A binder for this site has to cover exposed hydrophobic side chains, spread over helices, loops and strands, while accommodating the charged and hydrogen-bonding groups scattered among them. The target is a bacterial polymerase beta nucleotidyltransferase domain-containing protein, and the binder is an 87-residue minibinder with three helices. All structures and effects described here are computed, and none has been confirmed by experiment.

Target sequence: MNLNRSEIFEILEKFAISKGLDFVAVYGSFHYGTQTPNSDIDILIDSSRIITYDELDEWANELEKSTGRKIDLITARLMISSLLCGHVWRLKDYTVIHGEPYVVNKEELLS

Starting binder, the first running best: GPEEVFKAFDKVMKKITKKKKYKKARNLLAEVFDELDRRVLKALPDFDPYDAGSFTEEDRKIAQEANAKFVKRQIKKLEKLIKEEEQ

A model of the two together, with the target as the first chain:
């Protein structure tokens, strides 16, 4: 069964709520509406708590089962580390599914 | 130099994340990412992590130089855990 964009977004919203995530967004083809039947779902998540690699693996598998699509699940912290290692991310725009981005308190960091 | 430290870090990250058997190393890596996030924002106060297009080559050099010593120490800890978990 091929789920449409709206049905997938509903699944992602329920996922975000069930896991207590602060922020979930889609980017890539599902943001632009250019997805094909073989497109991965590119998902950005964020939370004030540390998300473990075991959680990421488990959640991607869960979402793959519920959406029928390959899942590319990243966190903001992984994205920053990748940029330092010389990788380039093509995250330019995104569609918010749930919440607001977690923002580290810069005043606390600078004090 | 700092660039070589981050190349080494990239290799260790990829090794750890490919296999679930590196549980302790994967746990430490998640903690390293959390601390590195705070350190990068301190070194680059104008960087917006949700706009990756704002991250320049000069930003990368600044952040790498500011954090190479910290990352080098974490690589040592990660490599020790990898060895222990391979046995």
């Amino acid at each position: 069964m091929n789920l449409n964009r709206s049905e997938i977004f509903e699944i992602l919203e329920k996922f975000a709520i069930s896991k207590g995530l602060d922020f979930v967004a889609v980017y890539g083809s599902f943001h632009y509406g250019t997805q094909t039947p073989n497109s991965d779902i590119d998902i950005l998540i964020d939370s004030s708590r540390i998300i473990t690699y075991d959680e990421l693996d488990e959640w991607a598998n869960e979402l793959e089962k519920s959406t029928g699509r390959k899942i590319d699940l990243i966190t903001a912290r992984l994205m920053i580390s990748s940029l330092l290692c010389g990788h380039v991310w093509r995250l330019k725009d995104y569609t918010v599914i749930h919440g607001e981005p977690y923002v580290v308190n810069k005043e606390e960091l600078l004090s | 130099g700092p660039e070589e430290v981050f190349k080494a870090f990239d290799k260790v990250m990829k090794k750890i994340t490919k296999k679930k058997k590196y549980k302790k190393a994967r746990n430490l890596l998640a903690e390293v990412f959390d601390e590195l996030d705070r350190r990068v924002l301190k070194a680059l106060p104008d960087f917006d992590p949700y706009d990756a297009g704002s991250f320049t080559e000069e930003d990368r050099k600044i952040a790498q130089e500011a954090n190479a010593k910290f990352v080098k120490r974490q690589i040592k800890k990660l490599e020790k855990l990898i060895k222990e978990e391979e046995q």

Round 1 applies p.Met13His/p.Asp34Glu/p.Tyr50Phe to the binder. Met13 grazes the target's Cys85, and Asp34 forms a salt bridge with its Arg77. Tyr50, in a loop, nestles among the target's Phe23, Leu44, Ala76 and Pro101, hydrogen-bonding to Asp46 and the Tyr102 backbone. The combination is predicted to be harmless, and is not kept. His13 hydrogen-bonds to the target's Tyr53, Glu34 retains the salt bridge, and Phe50 fills the same pocket. The ring may matter more than the hydroxyl, though His13 could mask a loss.

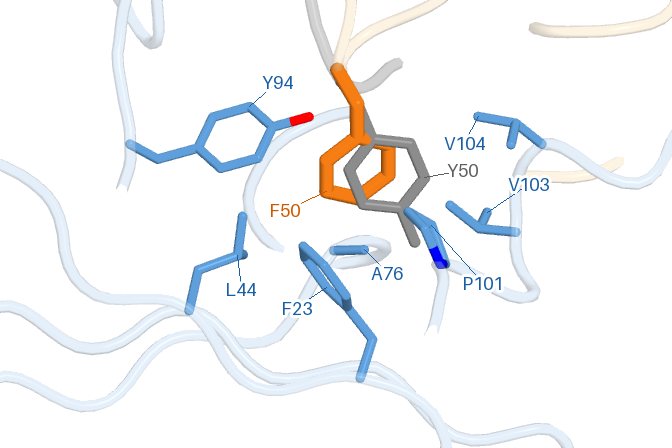
Close-up of p.Tyr50Phe, with the old side chain gray, the new one orange and target residues, including Phe23, Leu44 and Pro101, blue. The close-ups each come from a single predicted structure, whose polar contacts are dashed; the discussion ignores those that don't recur across predictions.

Round 2 tries p.Asp10Lys/p.Ala30Glu/p.Ala52Arg. Asp10 hydrogen-bonds to the target's His87, while Ala30 skims its Ile50 and Ile51, and Ala52 its Leu83, Trp89 and Leu91. Predicted affinity decreases sharply. No reliable complex emerges, but long charged side chains may fit poorly where the alanines faced hydrophobic surface.

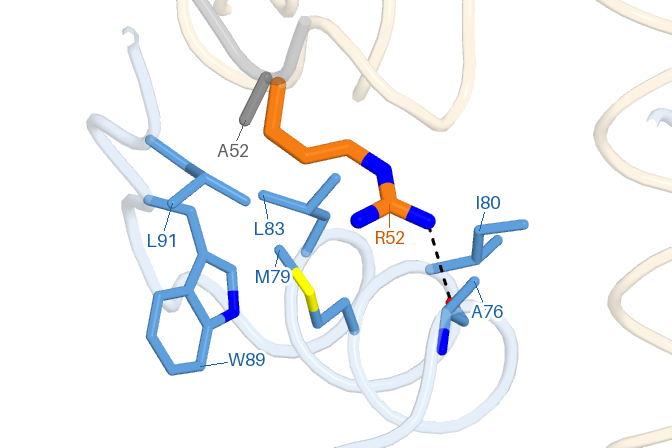
p.Ala52Arg beside the target's Met79, Leu83, Trp89 and Leu91.

Round 3 is p.Val40Ile/p.Pro45Arg/p.Tyr50Arg. Val40, on helix 2, rests against the target's Ile80 and Leu84, the Pro45 backbone hydrogen-bonds to its Lys106, and Tyr50 occupies the pocket. The variant is a far poorer predicted binder. Its placement is uncertain; a charge in the largely nonpolar pocket is one plausible cause.

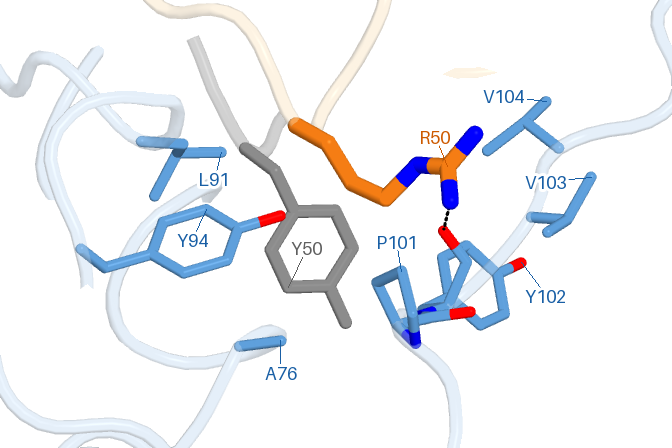
p.Tyr50Arg near the target's Ala76, Tyr94 and Pro101.

Round 4 makes p.Ile16Val, at a helix 1 position without lasting target contact. Predicted affinity holds level, and the running best stands. Valine is equally out of reach, which probably explains the indifference.

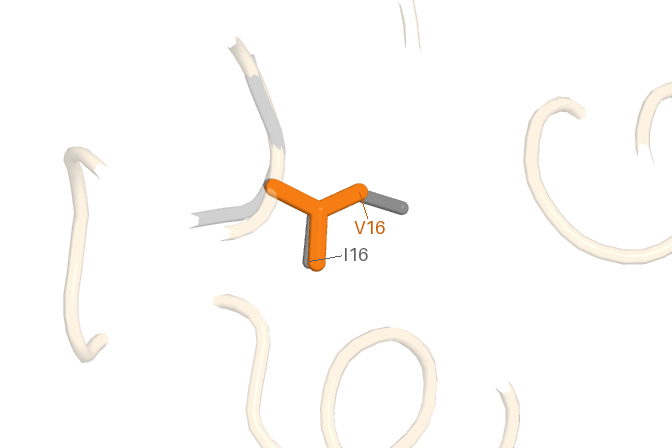
p.Ile16Val, with no target residue near enough to draw.

Round 5 tests p.Ala52Thr, where the loop alanine brushes the target's Leu83, Trp89 and Leu91. The change is predicted to be harmless and is set aside. Threonine meets the target's Met79 and Leu83 and hydrogen-bonds to the backbone of Trp89 and Leu91. These exposed bonds may simply replace bonds to water.

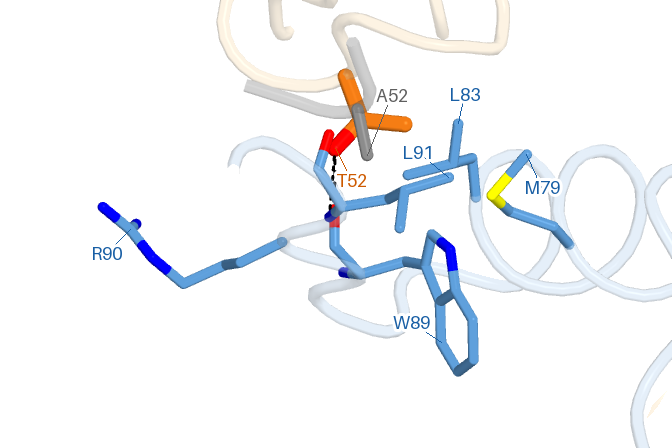
p.Ala52Thr with the target's Met79, Leu83, Trp89 and Leu91.

Round 6 pairs p.Lys14Gln/p.Ala30Phe. Lys14 lightly contacts the target's His87, and Ala30 its Ile50 and Ile51. The pair underperforms in silico. Gln14 remains peripheral, while Phe30 presses against the target's Ile51, Thr52, Tyr53 and Leu56. Binder Arg26 loses its salt bridge to the target's Asp57, and binder Leu29 loses hold of Tyr53, suggesting that the ring displaces its neighbours.

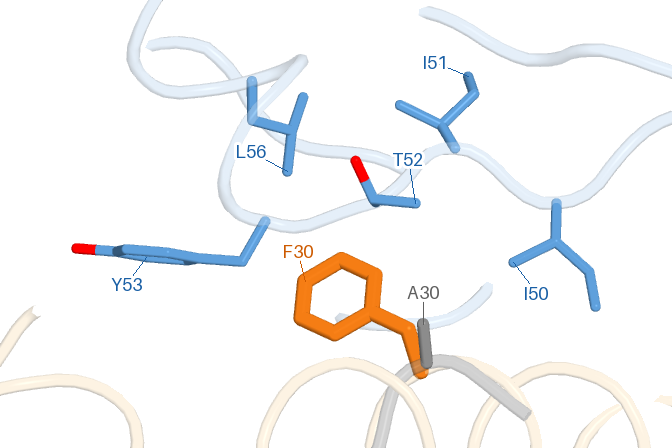
p.Ala30Phe against the target's Ile51, Thr52, Tyr53 and Leu56.

Round 7 introduces p.Ala52Met, again replacing the alanine near the target's Leu83. Predicted affinity is essentially unchanged, so alanine stays. Methionine reaches the target's Met79, Ile80 and Leu83, but small gains and losses elsewhere in the interface may cancel any benefit.

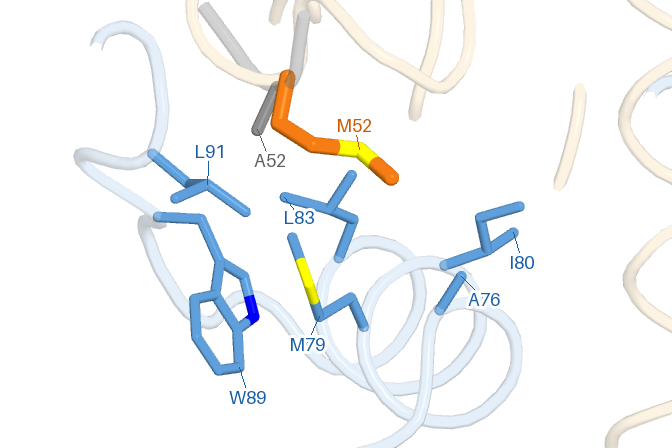
p.Ala52Met near the target's Met79, Ile80 and Leu83.

Round 8 combines p.Phe6Ala/p.Leu41Pro/p.Phe47Asn. Phe6 covers the target's Leu84 and Cys85, Leu41 its Val104 and Leu109, and Phe47 just reaches its Ile80, Leu83 and Lys106. The set is predicted to be very harmful. No trustworthy binding mode appears. Three large hydrophobic side chains go at once, and proline may distort helix 2.

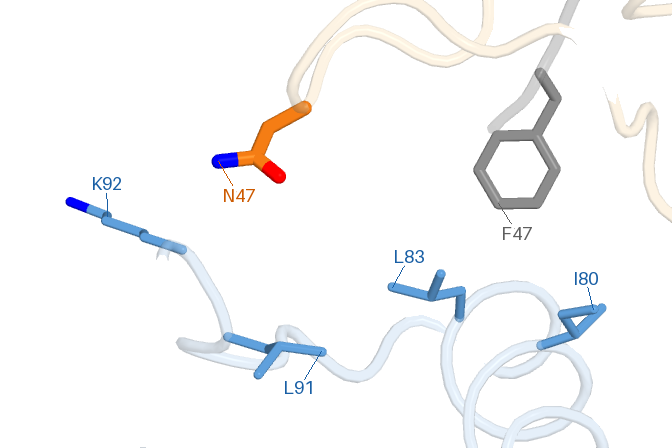
p.Phe47Asn, laid onto the earlier design's pose, near the target's Ile80 and Leu83.

Round 9 brings p.Met13Phe/p.Lys20Ile/p.Arg26Glu. Met13 sits at the edge of the target's Cys85, Lys20 lies against its Asp57, and Arg26 leans on its Tyr53 while forming salt bridges with Asp54 and Asp57. Predicted affinity is much lower. The complex cannot be placed with confidence, but removing two positive charges and adding a negative one beside these aspartates would plausibly cause repulsion.

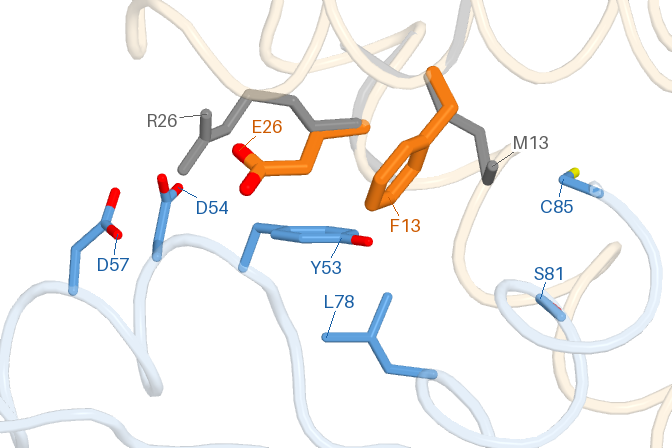
p.Arg26Glu/p.Met13Phe, laid onto the earlier design's pose, with the target's Tyr53, Asp54, Asp57 and Cys85.

Round 10 tries p.Glu31Ile, where the helix 2 glutamate hardly reaches the target's Ile50. The variant is neither a better nor a poorer predicted binder, and is dropped. Isoleucine settles against that residue, but this rim contact probably buries too little to matter.

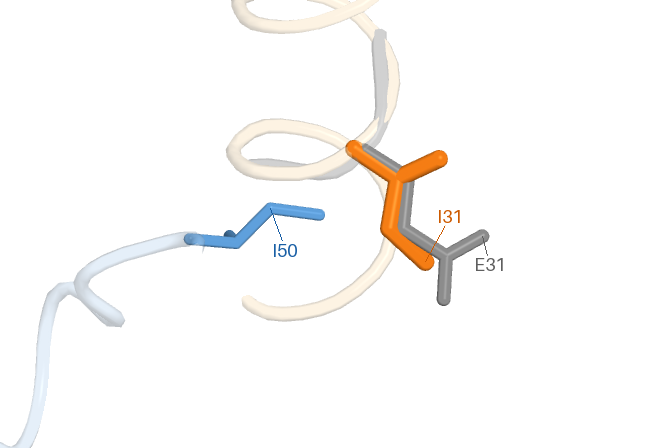
p.Glu31Ile beside the target's Ile50.

Round 11 applies p.Lys20Glu/p.Phe47Ala/p.Ala63Pro. Lys20 adjoins the target's Asp57, Phe47 grazes its Ile80 and Leu83, and Ala63 grazes its Leu84. The design underperforms badly in silico. With no dependable structure, the candidate causes are inseparable: acid facing acid, a lost ring, and proline within helix 3.

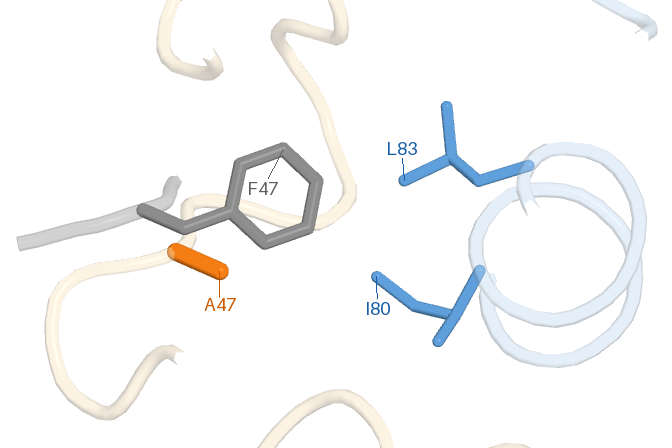
p.Phe47Ala near the target's Ile80 and Leu83.

Round 12 is p.Arg26Val/p.Leu29Met. Both original residues touch the target's Tyr53, and Arg26 also pairs with its Asp54 and Asp57. Predicted affinity decreases. Val26 still meets the tyrosine but cannot form salt bridges, and Met29 makes no consistent contact. Either loss could loosen this end of helix 2.

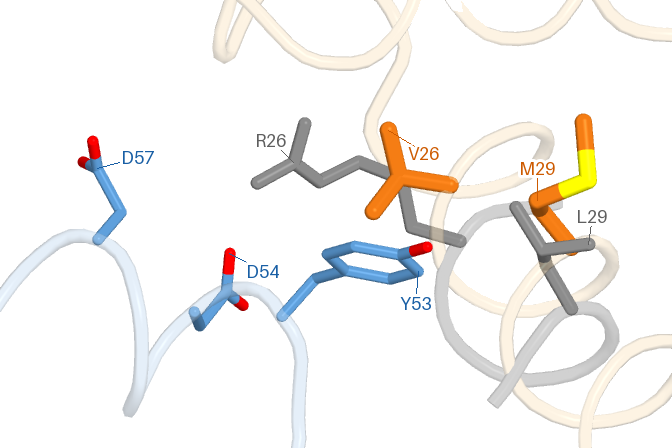
p.Arg26Val/p.Leu29Met with the target's Tyr53, Asp54 and Asp57.

Round 13 combines p.Asp10Lys/p.Phe33His/p.Ala52Thr. Asp10 contacts the target's Cys85 and His87, Phe33 on helix 2 sits among its Tyr53, Leu78 and Ser81, and Ala52 skims its Leu83. Predicted affinity increases greatly, and this becomes the running best. His33 keeps the old ring's contacts and adds hydrogen bonds to the target's Tyr53 and Ser81. Lys10 gives up the target's His87, and Thr52 bonds to its Leu91 backbone. Since threonine alone made no difference, a polar ring satisfying two hydroxyls is an attractive explanation, although His33 is not tested by itself.

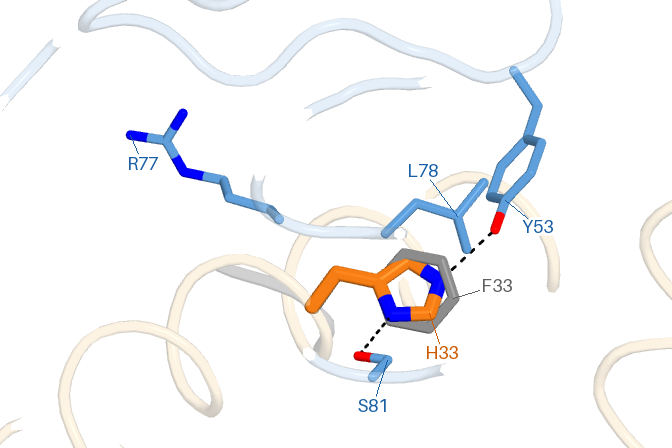
p.Phe33His among the target's Tyr53, Arg77, Leu78 and Ser81.

Round 14 makes p.Asp37Tyr, replacing a helix 2 aspartate that lies against the target's Arg77 and Ile80. The change is predicted to be helpful and is carried forward. Tyrosine keeps both partners and extends to the target's Ala76 and Val104. A broad ring likely covers this mostly hydrophobic patch better than a short carboxylate.

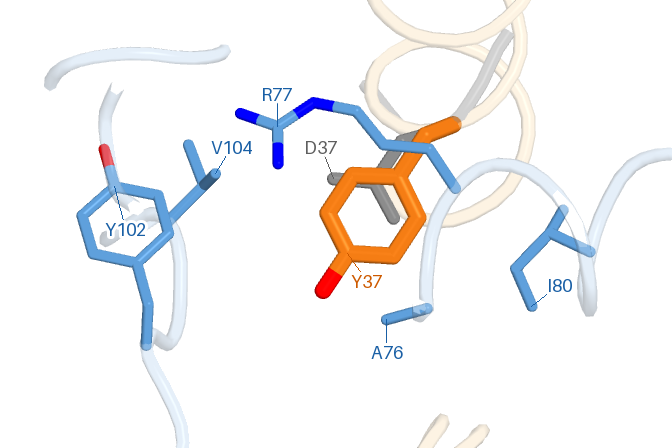
p.Asp37Tyr with the target's Ala76, Arg77, Ile80 and Val104.

Round 15 tests p.Lys10Asp/p.Thr52Val. Lys10 touches the target's Cys85, and Thr52 hydrogen-bonds to the backbone of its Trp89 and Leu91. Predicted affinity stays about the same, so Lys10 and Thr52 remain. Asp10 recovers the bond to the target's His87, while Val52 keeps only nonpolar contacts. Unless the effects cancel, neither position is decisive, which further points to His33 in round 13.

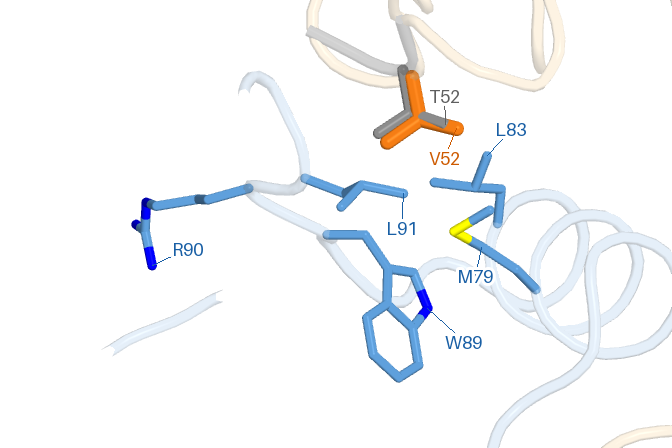
p.Thr52Val beside the target's Met79, Leu83, Trp89 and Leu91.

Round 16 pairs p.Met13Trp/p.Leu36Phe. Met13, on helix 1, only brushes the target's Cys85, and Leu36, on helix 2, rests on its Leu84. The pair outperforms the running best in silico and replaces it. Trp13 spans the target's Ser81, Ser82 and Cys85 and hydrogen-bonds to Tyr53, while Phe36 covers its Ser81 and Leu84. The larger rings probably fill space along the same target helix, though their shares are unknown. The gain comes despite binder Arg26 losing its salt bridge to the target's Asp54.

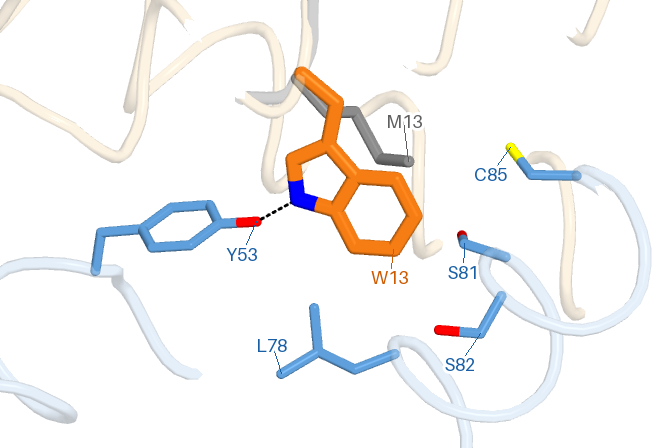
p.Met13Trp near the target's Tyr53, Ser81, Ser82 and Cys85.

Round 17 tries p.Leu41Val, where leucine contacts the target's Val104 and Leu109. The change is predicted to be harmless but is not retained. Valine keeps the target's Leu109 and trades Val104 for Lys106, so a smaller hydrophobic side chain seems sufficient.

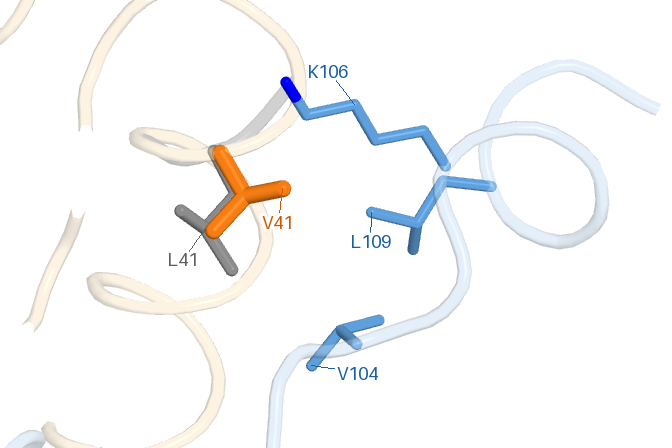
p.Leu41Val with the target's Val104, Lys106 and Leu109.

Round 18 applies p.Leu29Phe/p.Phe47Ile. Leu29 touches the target's Tyr53, and Phe47 now lies against its Ile80. The result is a poorer predicted binder. Phe29 keeps the tyrosine contact, but binder Ala30 loses it, and Ile47 scarcely reaches the target's Ile80. Crowding at one site or underfilling at the other could be responsible.

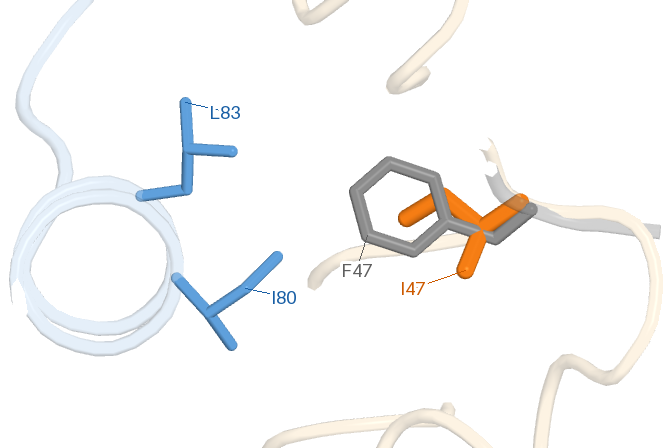
p.Phe47Ile near the target's Ile80 and Leu83.

Round 19 is p.Asp34Trp/p.Tyr50Asn/p.Arg60His. Asp34 pairs with the target's Arg77, Tyr50 fills the pocket, and Arg60, on helix 3, hydrogen-bonds to the target backbone at Leu83 and His87. Predicted affinity is far lower. Trp34 touches the target's Ser48, Ile50 and Arg77 without a salt bridge, Asn50 retains only its Pro101, and His60 bonds to its Leu83 and Leu84 backbone. The emptied pocket and lost charge pair are likely causes, though neither is isolated.

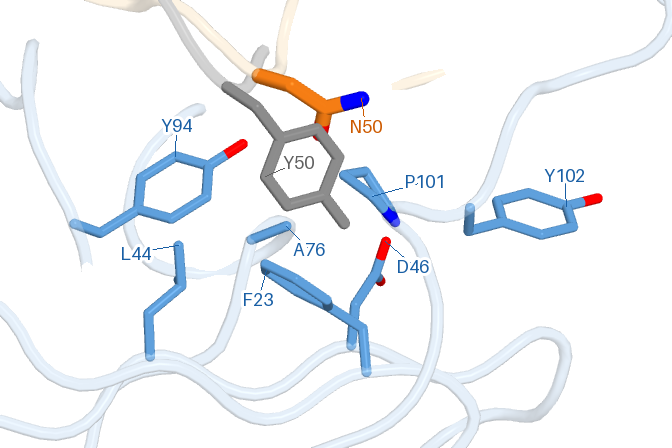
p.Tyr50Asn with the target's Phe23, Leu44, Asp46 and Pro101.

The best design overall comes from round 16 and carries p.Asp10Lys/p.Met13Trp/p.Phe33His/p.Leu36Phe/p.Asp37Tyr/p.Ala52Thr. It is a far better predicted binder than the start, with a confidently modelled interface.

Final binder: GPEEVFKAFKKVWKKITKKKKYKKARNLLAEVHDEFYRRVLKALPDFDPYDTGSFTEEDRKIAQEANAKFVKRQIKKLEKLIKEEEQ

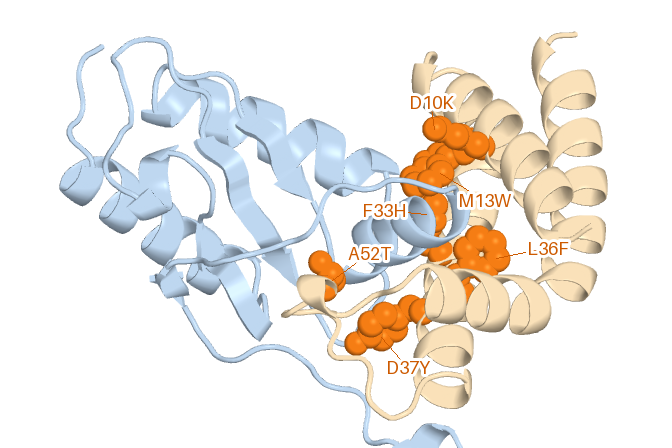
The whole final complex, with the target pale blue, the binder pale orange and side chains that differ from the start as orange spheres.

The predictions favor a binder that covers the target's helical stretch from Ala76 to Cys85 with rings, placing polar groups where the target offers hydroxyls. The clearest single gain is tyrosine at binder position 37. Histidine at 33 and tryptophan at 13, both hydrogen-bonded to the target's Tyr53, and phenylalanine at 36 are favored as parts of combinations. The models also support keeping an aromatic ring at binder position 50, hydrophobic side chains at 6, 40, 41 and 47, an acid at 34 facing the target's Arg77, and positive charges at 20 and 26 near its Asp57. Binder positions 10, 16, 31 and 52 tolerate some variety. On evidence from grouped changes, the predictions disfavor acids facing the target's aspartates, bulk at binder position 30, arginine at 52, nonaromatic replacements at 47 or 50, and prolines inside helices.